# Shaping a nanobody against a bacterial EF-Tu/EF1A C-terminal domain-containing protein

How do you cover a protein surface where greasy side chains sit right beside charged ones? Burying the nonpolar parts pays, but burying a charge without a partner costs, and neighbouring charges of opposite sign ask for different partners. A nanobody faces that problem at this largely β-strand site on a bacterial translation elongation factor EFTu/EF1A C-terminal domain-containing protein.

All structures and outcomes here are computed, with designs ranked by their predicted interfaces and no assay involved.

The target: MMKPEAIIHVRFLTTDEGGRKSPISGERYGCPVMVGSDGYDCRFVLSDILFELGKEYDIPIKFLNPNIAFQHLQVGTEISLWEGKTIGIGKVVKLISNEED

The starting nanobody: QVQLVESGGGLVQPGGSLRLSCAASGSFSTDYVYGWYRQAPGKQRELVAHISGYGFPYYADSVKGRFTISRDNAKNTVYLQMNSLKPEDTAVYYCNEEDEWEILLGYYGGSEYDSWGQGTQVTVSS

A model of the two together, with the target as the first chain:
């Protein structure tokens, strides 16, 4: 079981807003967290994922490259989720230090 | 099963440049991270750079600012442009494909079986 490194608060765009055509569902999901043009690939630390378009969620995430992500993200940083286009907007609400060796 | 073939190594003077190529036999997956590793004589294999399925790169501190990783999905090829080469960059360079999920679980360098190819030798000397 992965330990999350951040909690983000995100609203998924509707299809009419230019988001996905269908909800996010499945056992594994990830995408870059974007700050401007800079992307920080992450995975959602959840099972049985179902995120409906137009709704808001608090999502625990883990980064592919956490050292880089933590240099550029802090609580309150505005972010987007990206699948080649913006599919969600939100902010970082918590950073979780992972001090394991 | 994707096969990866490294090329582009050689002998170069300090300050020189080389471009390594990693050609895949099949299509790249956006769920996978492609990386360059290197192993100098008597040292452990180390990550040099990797690039995500969405094209966002990471670099080891020792090469940051000198090396650039890129991918060309149309050619199923990952490149490592190496500039300002130093003797310390001398090593055999290997390309590898890794599931992002396994990296998040701490399994850098993939499964430890013979999926690693022969690599391509880079030698930086006067």
């Amino acid at each position: 079981m992965m330990k999350p490194e951040a909690i983000i608060h995100v609203r998924f765009l509707t299809t009419d807003e230019g988001g996905r055509k269908s909800p996010i569902s499945g056992e594994r999901y990830g995408c870059p967290v974007m700050v401007g043009s800079d992307g920080y690939d992450c995975r959602f630390v959840l099972s049985d994922i179902l995120f409906e378009l137009g709704k808001e969620y608090d999502i625990p995430i883990k980064f592919l490259n956490p050292n880089i992500a933590f240099q550029h993200l802090q609580v309150g940083t505005e972010i987007s989720l990206w699948e080649g286009k913006t599919i969600g907007i939100g902010k970082v609400v918590k950073l979780i230090s992972n001090e394991e060796d | 099963q994707v096969q990866l073939v490294e090329s582009g190594g050689g002998l170069v003077q300090p300050g020189g440049s080389l471009r390594l190529s990693c050609a895949a036999s099949g299509s790249f997956s956006t769920d996978y991270v492609y990386g360059w590793y290197r192993q100098a004589p008597g040292k452990q294999r180390e990550l040099v750079a990797h690039i995500s399925g969405y094209g966002f790169p990471y670099y080891a501190d020792s090469v940051k600012g000198r090396f650039t990783i890129s991918r060309d999905n149309a050619k199923n090829t990952v490149y490592l442009q190496m500039n300002s080469l130093k003797p310390e960059d001398t090593a055999v360079y290997y390309c590898n494909e890794e599931d992002e999920w396994e990296i998040l679980l701490g399994y850098y360098g993939g499964s430890e079986y013979d999926s690693w190819g022969q690599g391509t030798q880079v030698t930086v000397s006067s």

Numbering runs sequentially along each chain and follows no antibody scheme. Every substitution is in the nanobody. Each trial modifies, and is compared with, the best design so far, called the reference.

## 1. What does E100S do between two opposite charges?

E100, in CDR3, forms a salt bridge with target R43 and packs against L64, but also lies near the negative D41. With serine there, the design ranks about level, and the starting sequence remains the reference.

S100 hydrogen-bonds to R43. Giving up the salt bridge may be offset by relieving the repulsion from D41.

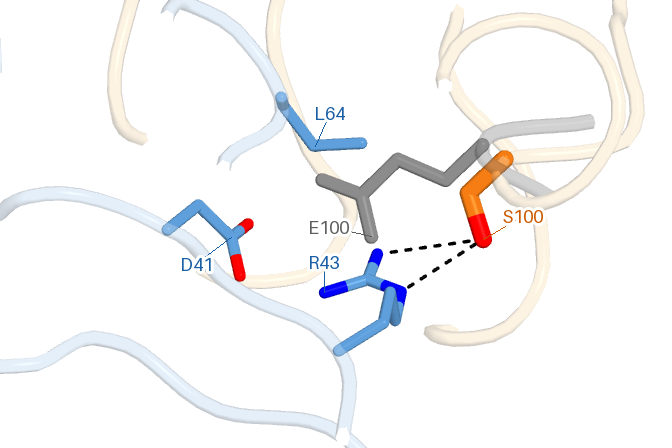
E100S beside target D41, R43 and L64, with the old side chain gray, the new one orange and target residues blue. In every panel, a dashed line is a polar contact in that particular model; the discussion ignores those that don't recur across predictions.

## 2. How does Y54L fare on a hydrophobic patch?

The CDR2 residue Y54 rests against target P32, W82 and E83. Leucine ranks far lower and is dropped.

The prediction no longer settles on a reliable binding position. Leucine is hydrophobic too, but probably cannot replace the flat face that a ring offers to proline and tryptophan.

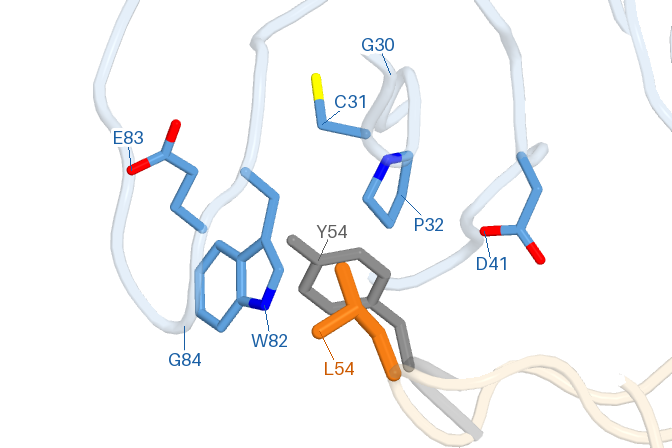
Y54L near target P32, W82 and E83.

## 3. What comes of a larger ring, Y58W?

Further along CDR2, Y58 lies against target N65 and I68. The tryptophan version ranks far higher and becomes the reference.

W58 has the same two partners, and its broader ring likely covers them more fully. Elsewhere, nanobody D31 gains a salt bridge with target R43.

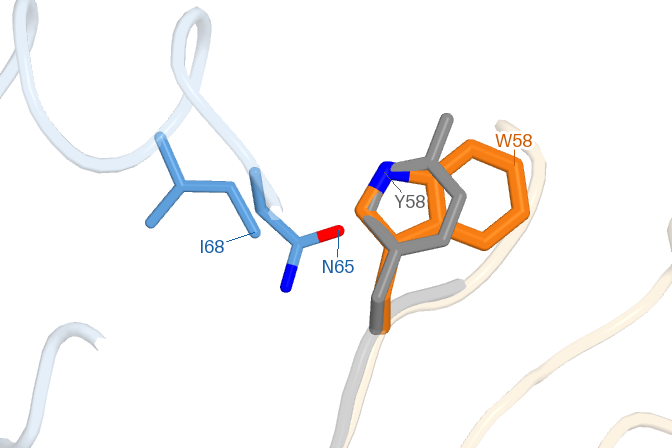
Y58W with target N65 and I68.

## 4. How does I103K sit with the target's leucine?

I103, in CDR3, has a single partner, target L64. Lysine sends the design far lower, so isoleucine stays.

No dependable complex emerges. A plausible cause is that lysine brings a charge to a nonpolar contact, where leucine cannot compensate for lost water.

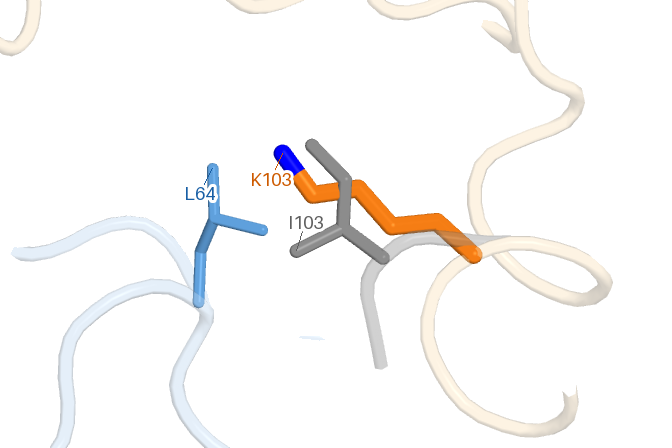
I103K next to target L64.

## 5. What do Y34Q, E100M and Y108L do together?

Neither Y34 in CDR1 nor Y108 in CDR3 touches the target consistently, while E100 sits among target D41, R43 and L64. This trio ranks higher, and all three substitutions enter the reference.

M100 packs against D41, C42, R43 and L64, and Q34 and L108 make no lasting contact. Nanobody T30 gains a backbone hydrogen bond to R43, while D99 loses its salt bridge with target R28. A neutral, flexible methionine plausibly fills the space without repelling D41, but the trial cannot separate its effect from the other two.

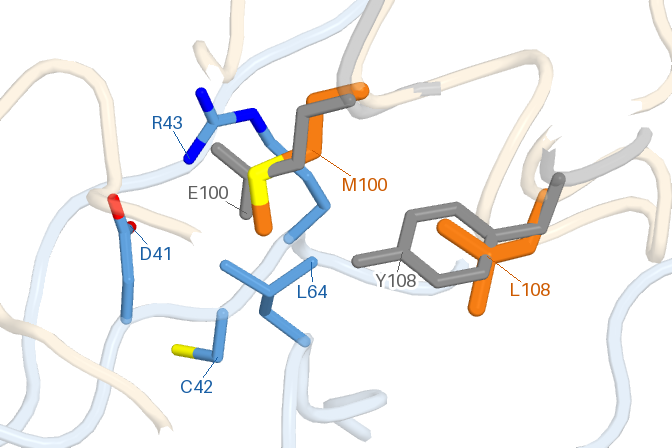
E100M and Y108L, with target D41, C42, R43 and L64.

## 6. What happens when S52R meets an aspartate?

S52, in CDR2, nestles against target D41 and hydrogen-bonds to it. Arginine ranks far lower and is not kept.

The model cannot place this variant with confidence. Although the charges are complementary, arginine may be too long for the space, and target R43 is nearby.

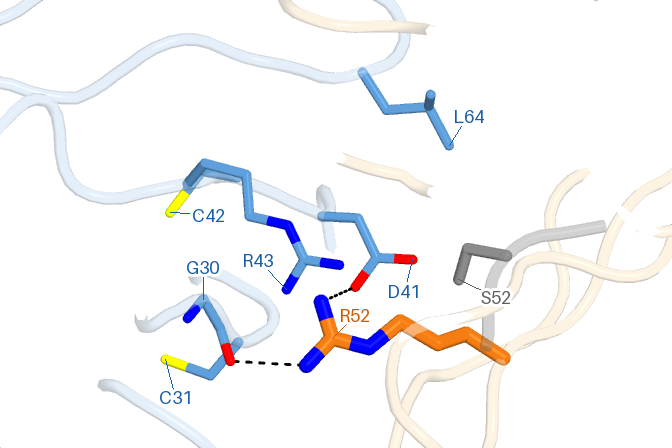
S52R near target D41, C42 and R43.

## 7. Where do H50S, L104K and L105R take the design?

H50, in CDR2, touches target L64 and hydrogen-bonds to N65. In CDR3, L104 lies against target M2, R43 and K62, and L105 against M2. The combination falls far lower, leaving the reference unchanged.

Its binding position is uncertain. Serine may be too short to do histidine's job, and K104 would face two positive residues, but this trial alone cannot assign the blame.

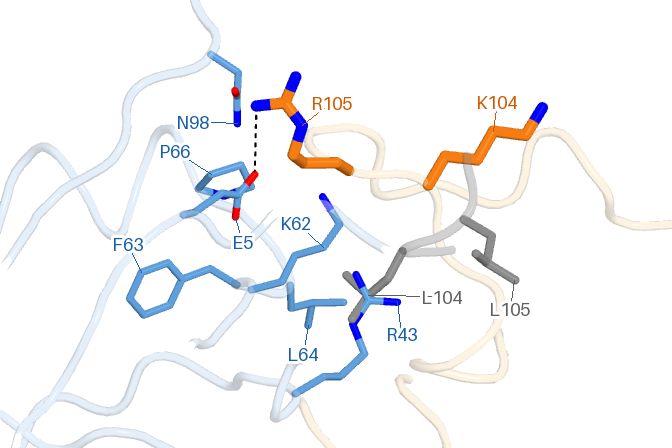
L104K and L105R, with target R43, K62, F63 and L64.

## 8. What does L105R do alone?

L105 touches only M2, at the target's N-terminus. On its own, the substitution ranks higher and is carried forward.

R105 has no persistent partner on the target, so the contacts do not explain the gain. The loss in trial 7 therefore probably involves H50S, L104K or both.

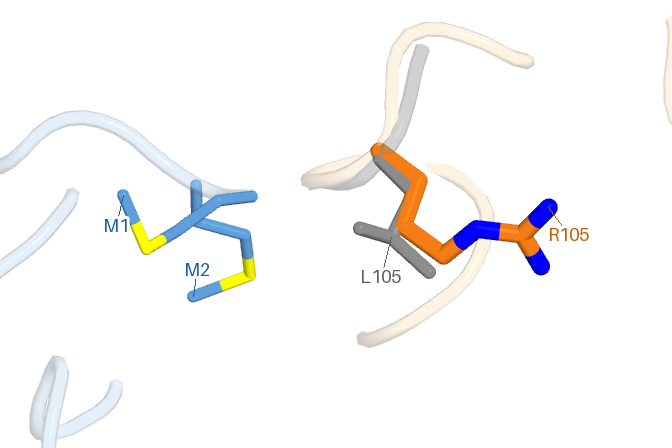
L105R near target M1 and M2.

## 9. How do S52K, F56Y and L104F combine?

S52 bonds to target D41, F56 in CDR2 covers target P32, M34, G39 and W82, and L104 meets M2, R43 and K62. The variant ranks far lower and is set aside.

No convincing arrangement is predicted. Lysine may repeat arginine's trouble at 52, though the added hydroxyl at 56 or the bulk at 104 could also contribute.

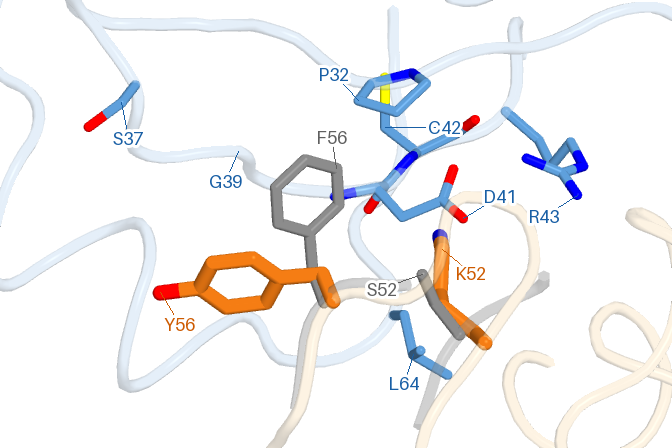
F56Y and S52K laid onto the reference's pose, near target P32, G39, D41 and R43.

## 10. What follows from W58Y, M100S and L108D?

W58 covers target N65 and I68, M100 spans D41, C42, R43 and L64, and L108 has no regular contact. Together the changes rank far lower, and none is adopted.

Y58 keeps both partners. S100 hydrogen-bonds to R43 and touches L64, and D108 stays clear. Nanobody T30 and D31 both let go of R43, while D99 regains target R28. Reversing trial 3 is likely part of the cost, perhaps along with thinner packing at 100.

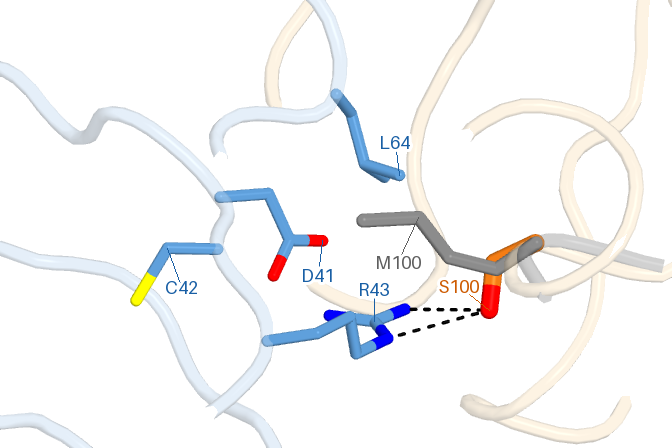
M100S with target D41, C42, R43 and L64.

## 11. What about an uncharged substitution, S52L?

S52 still supplies its hydrogen bond to target D41. Leucine ranks far lower, and the reference keeps serine.

L52 touches D41 but cannot hydrogen-bond through its side chain. Nanobody V33 and H50 lose target L64, and D31 loses R43. Since arginine also does poorly, the position seems to need something small as well as polar.

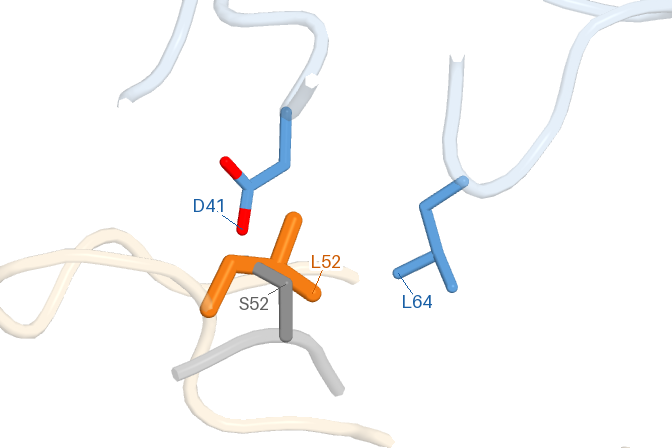
S52L beside target D41 and L64.

## 12. How does the interface respond to P57Y, W101Y and L104T?

P57, in CDR2, only grazes target I68. W101, in CDR3, lies against target M2, R28, Y29 and R43, and L104 against M2, R43 and K62. This set ranks far lower and goes no further.

Y57 finds no stable partner. Y101 gains a hydrogen bond to the target's G30 backbone but loses M2, and T104 merely brushes M2 and K62. Nanobody T30 and D31 also release R43. The new bonds, including one from M100 to R43, apparently do not repay these losses.

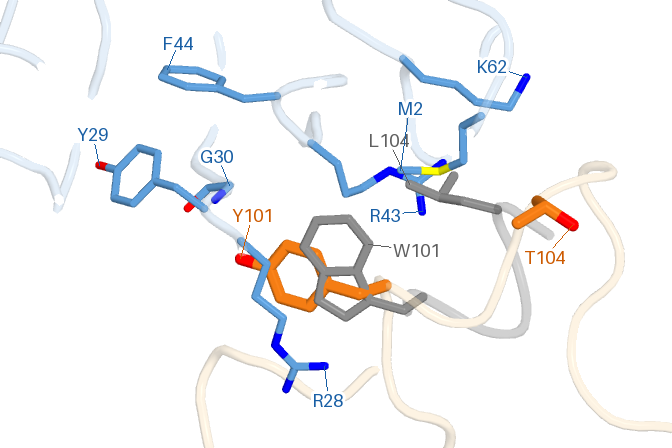
W101Y and L104T among target M2, R28, Y29, G30, R43 and K62.

## 13. What does proline bring in Y54P?

In the current reference, Y54 packs against target C31, P32 and W82. Proline ranks lower, so tyrosine remains.

P54 touches P32 and D41 but not W82. Nanobody F56 also loses W82, and S52 loses its hydrogen bond to D41, suggesting that the aromatic ring supports its neighbours. The contacts leave open why proline costs less than leucine did in an earlier reference.

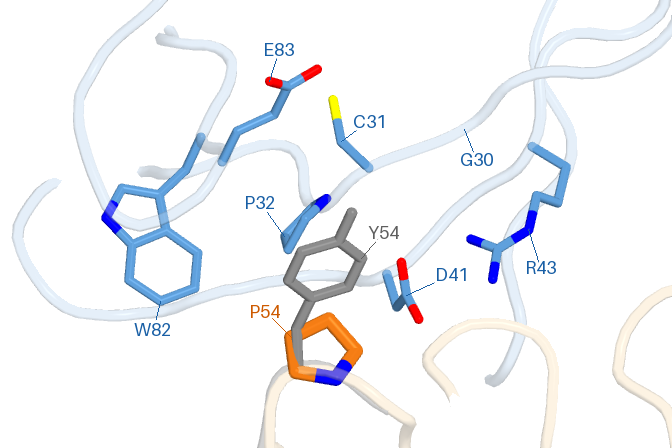
Y54P near target C31, P32, D41 and W82.

## 14. What is the effect of D31I, V33D and F56R?

In CDR1, D31 pairs with target R43 and V33 touches L64, while F56 covers the patch around P32 and M34. The result ranks far lower and is discarded.

The model offers no trustworthy placement. Removing a salt bridge and putting charges on two nonpolar contacts could each hurt, and their shares are unknown.

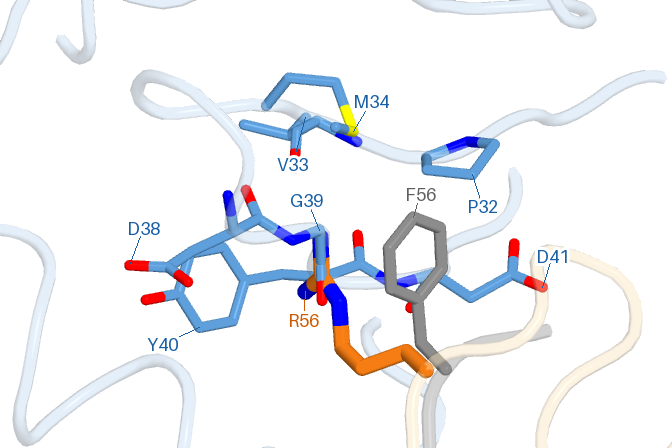
F56R laid onto the reference's pose, near target P32, M34, G39 and D41.

## 15. Where do V33M, P57M and L104T land?

V33 contacts target L64, P57 skims I68, and L104 rests on M2, R43 and K62. They land far lower in the ranking, and the reference holds.

Again the complex is poorly defined. Threonine at 104 made little contact in trial 12 and is a suspect here, though neither methionine is cleared.

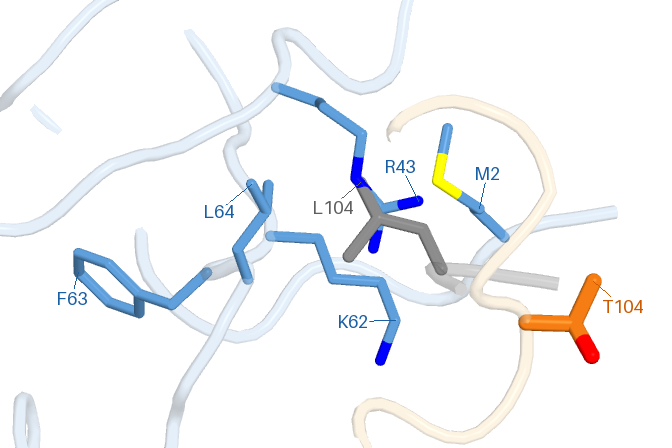
L104T with target M2, R43 and K62.

## 16. What does extra bulk do in M100W?

M100 packs against target D41, C42, R43 and L64. Tryptophan ranks far lower, and methionine is retained.

W100 reaches G30 but loses R43, as do nanobody T30 and D31. W101 comes off target M2, while D99 regains R28. The rigid ring probably disturbs the arrangement around R43 that methionine accommodates.

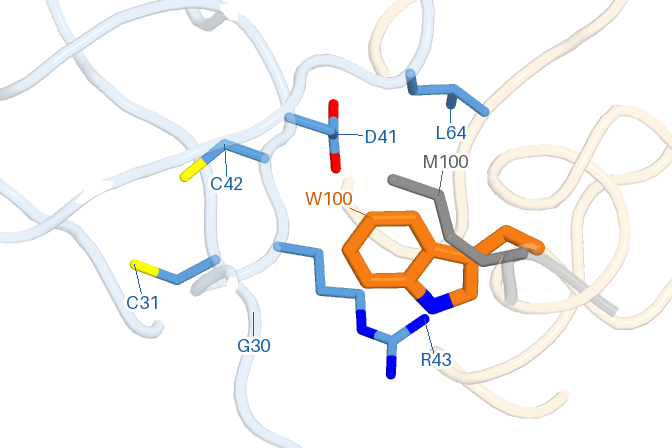
M100W among target G30, D41, C42, R43 and L64.

## The resulting design

The best design overall comes from trial 8 and carries Y34Q, Y58W, E100M, L105R and Y108L. It ranks far higher than the start, and its interface is confidently predicted.

Its sequence: QVQLVESGGGLVQPGGSLRLSCAASGSFSTDYVQGWYRQAPGKQRELVAHISGYGFPWYADSVKGRFTISRDNAKNTVYLQMNSLKPEDTAVYYCNEEDMWEILRGYLGGSEYDSWGQGTQVTVSS

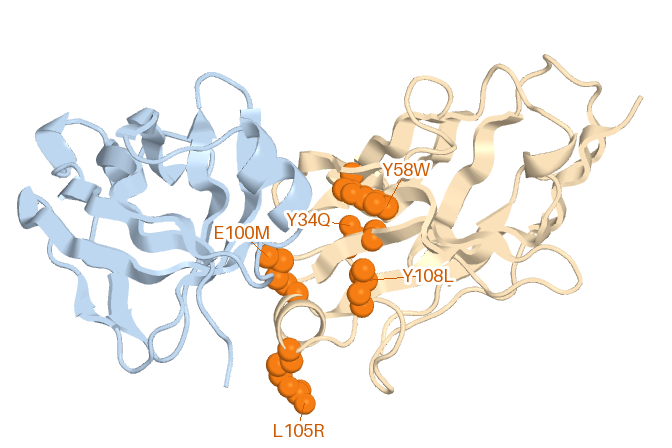
The final complex, with the target pale blue, the nanobody pale orange and side chains that differ from the start as orange spheres.

## What this target wants

The predictions favor aromatic coverage from CDR2, with tryptophan at 58 over target N65 and I68 and tyrosine at 54 against P32 and W82. Beside target D41, they favor a small hydrogen-bonding serine at 52. In CDR3, they favor a nonpolar I103 against target L64 and accept arginine at 105, although it makes no steady contact.

The best design also has a flexible methionine at 100, with T30 and D31 holding target R43. V33, H50, F56, W101 and L104 complete the modelled interface, but are only ever changed in groups, so their individual needs are less certain.

The predictions argue against long or greasy side chains at 52, losing the aromatic ring at 54, tryptophan at 100 and lysine at 103. On this mixed surface, they favor a close fit over simply placing an opposite charge near a charged target residue.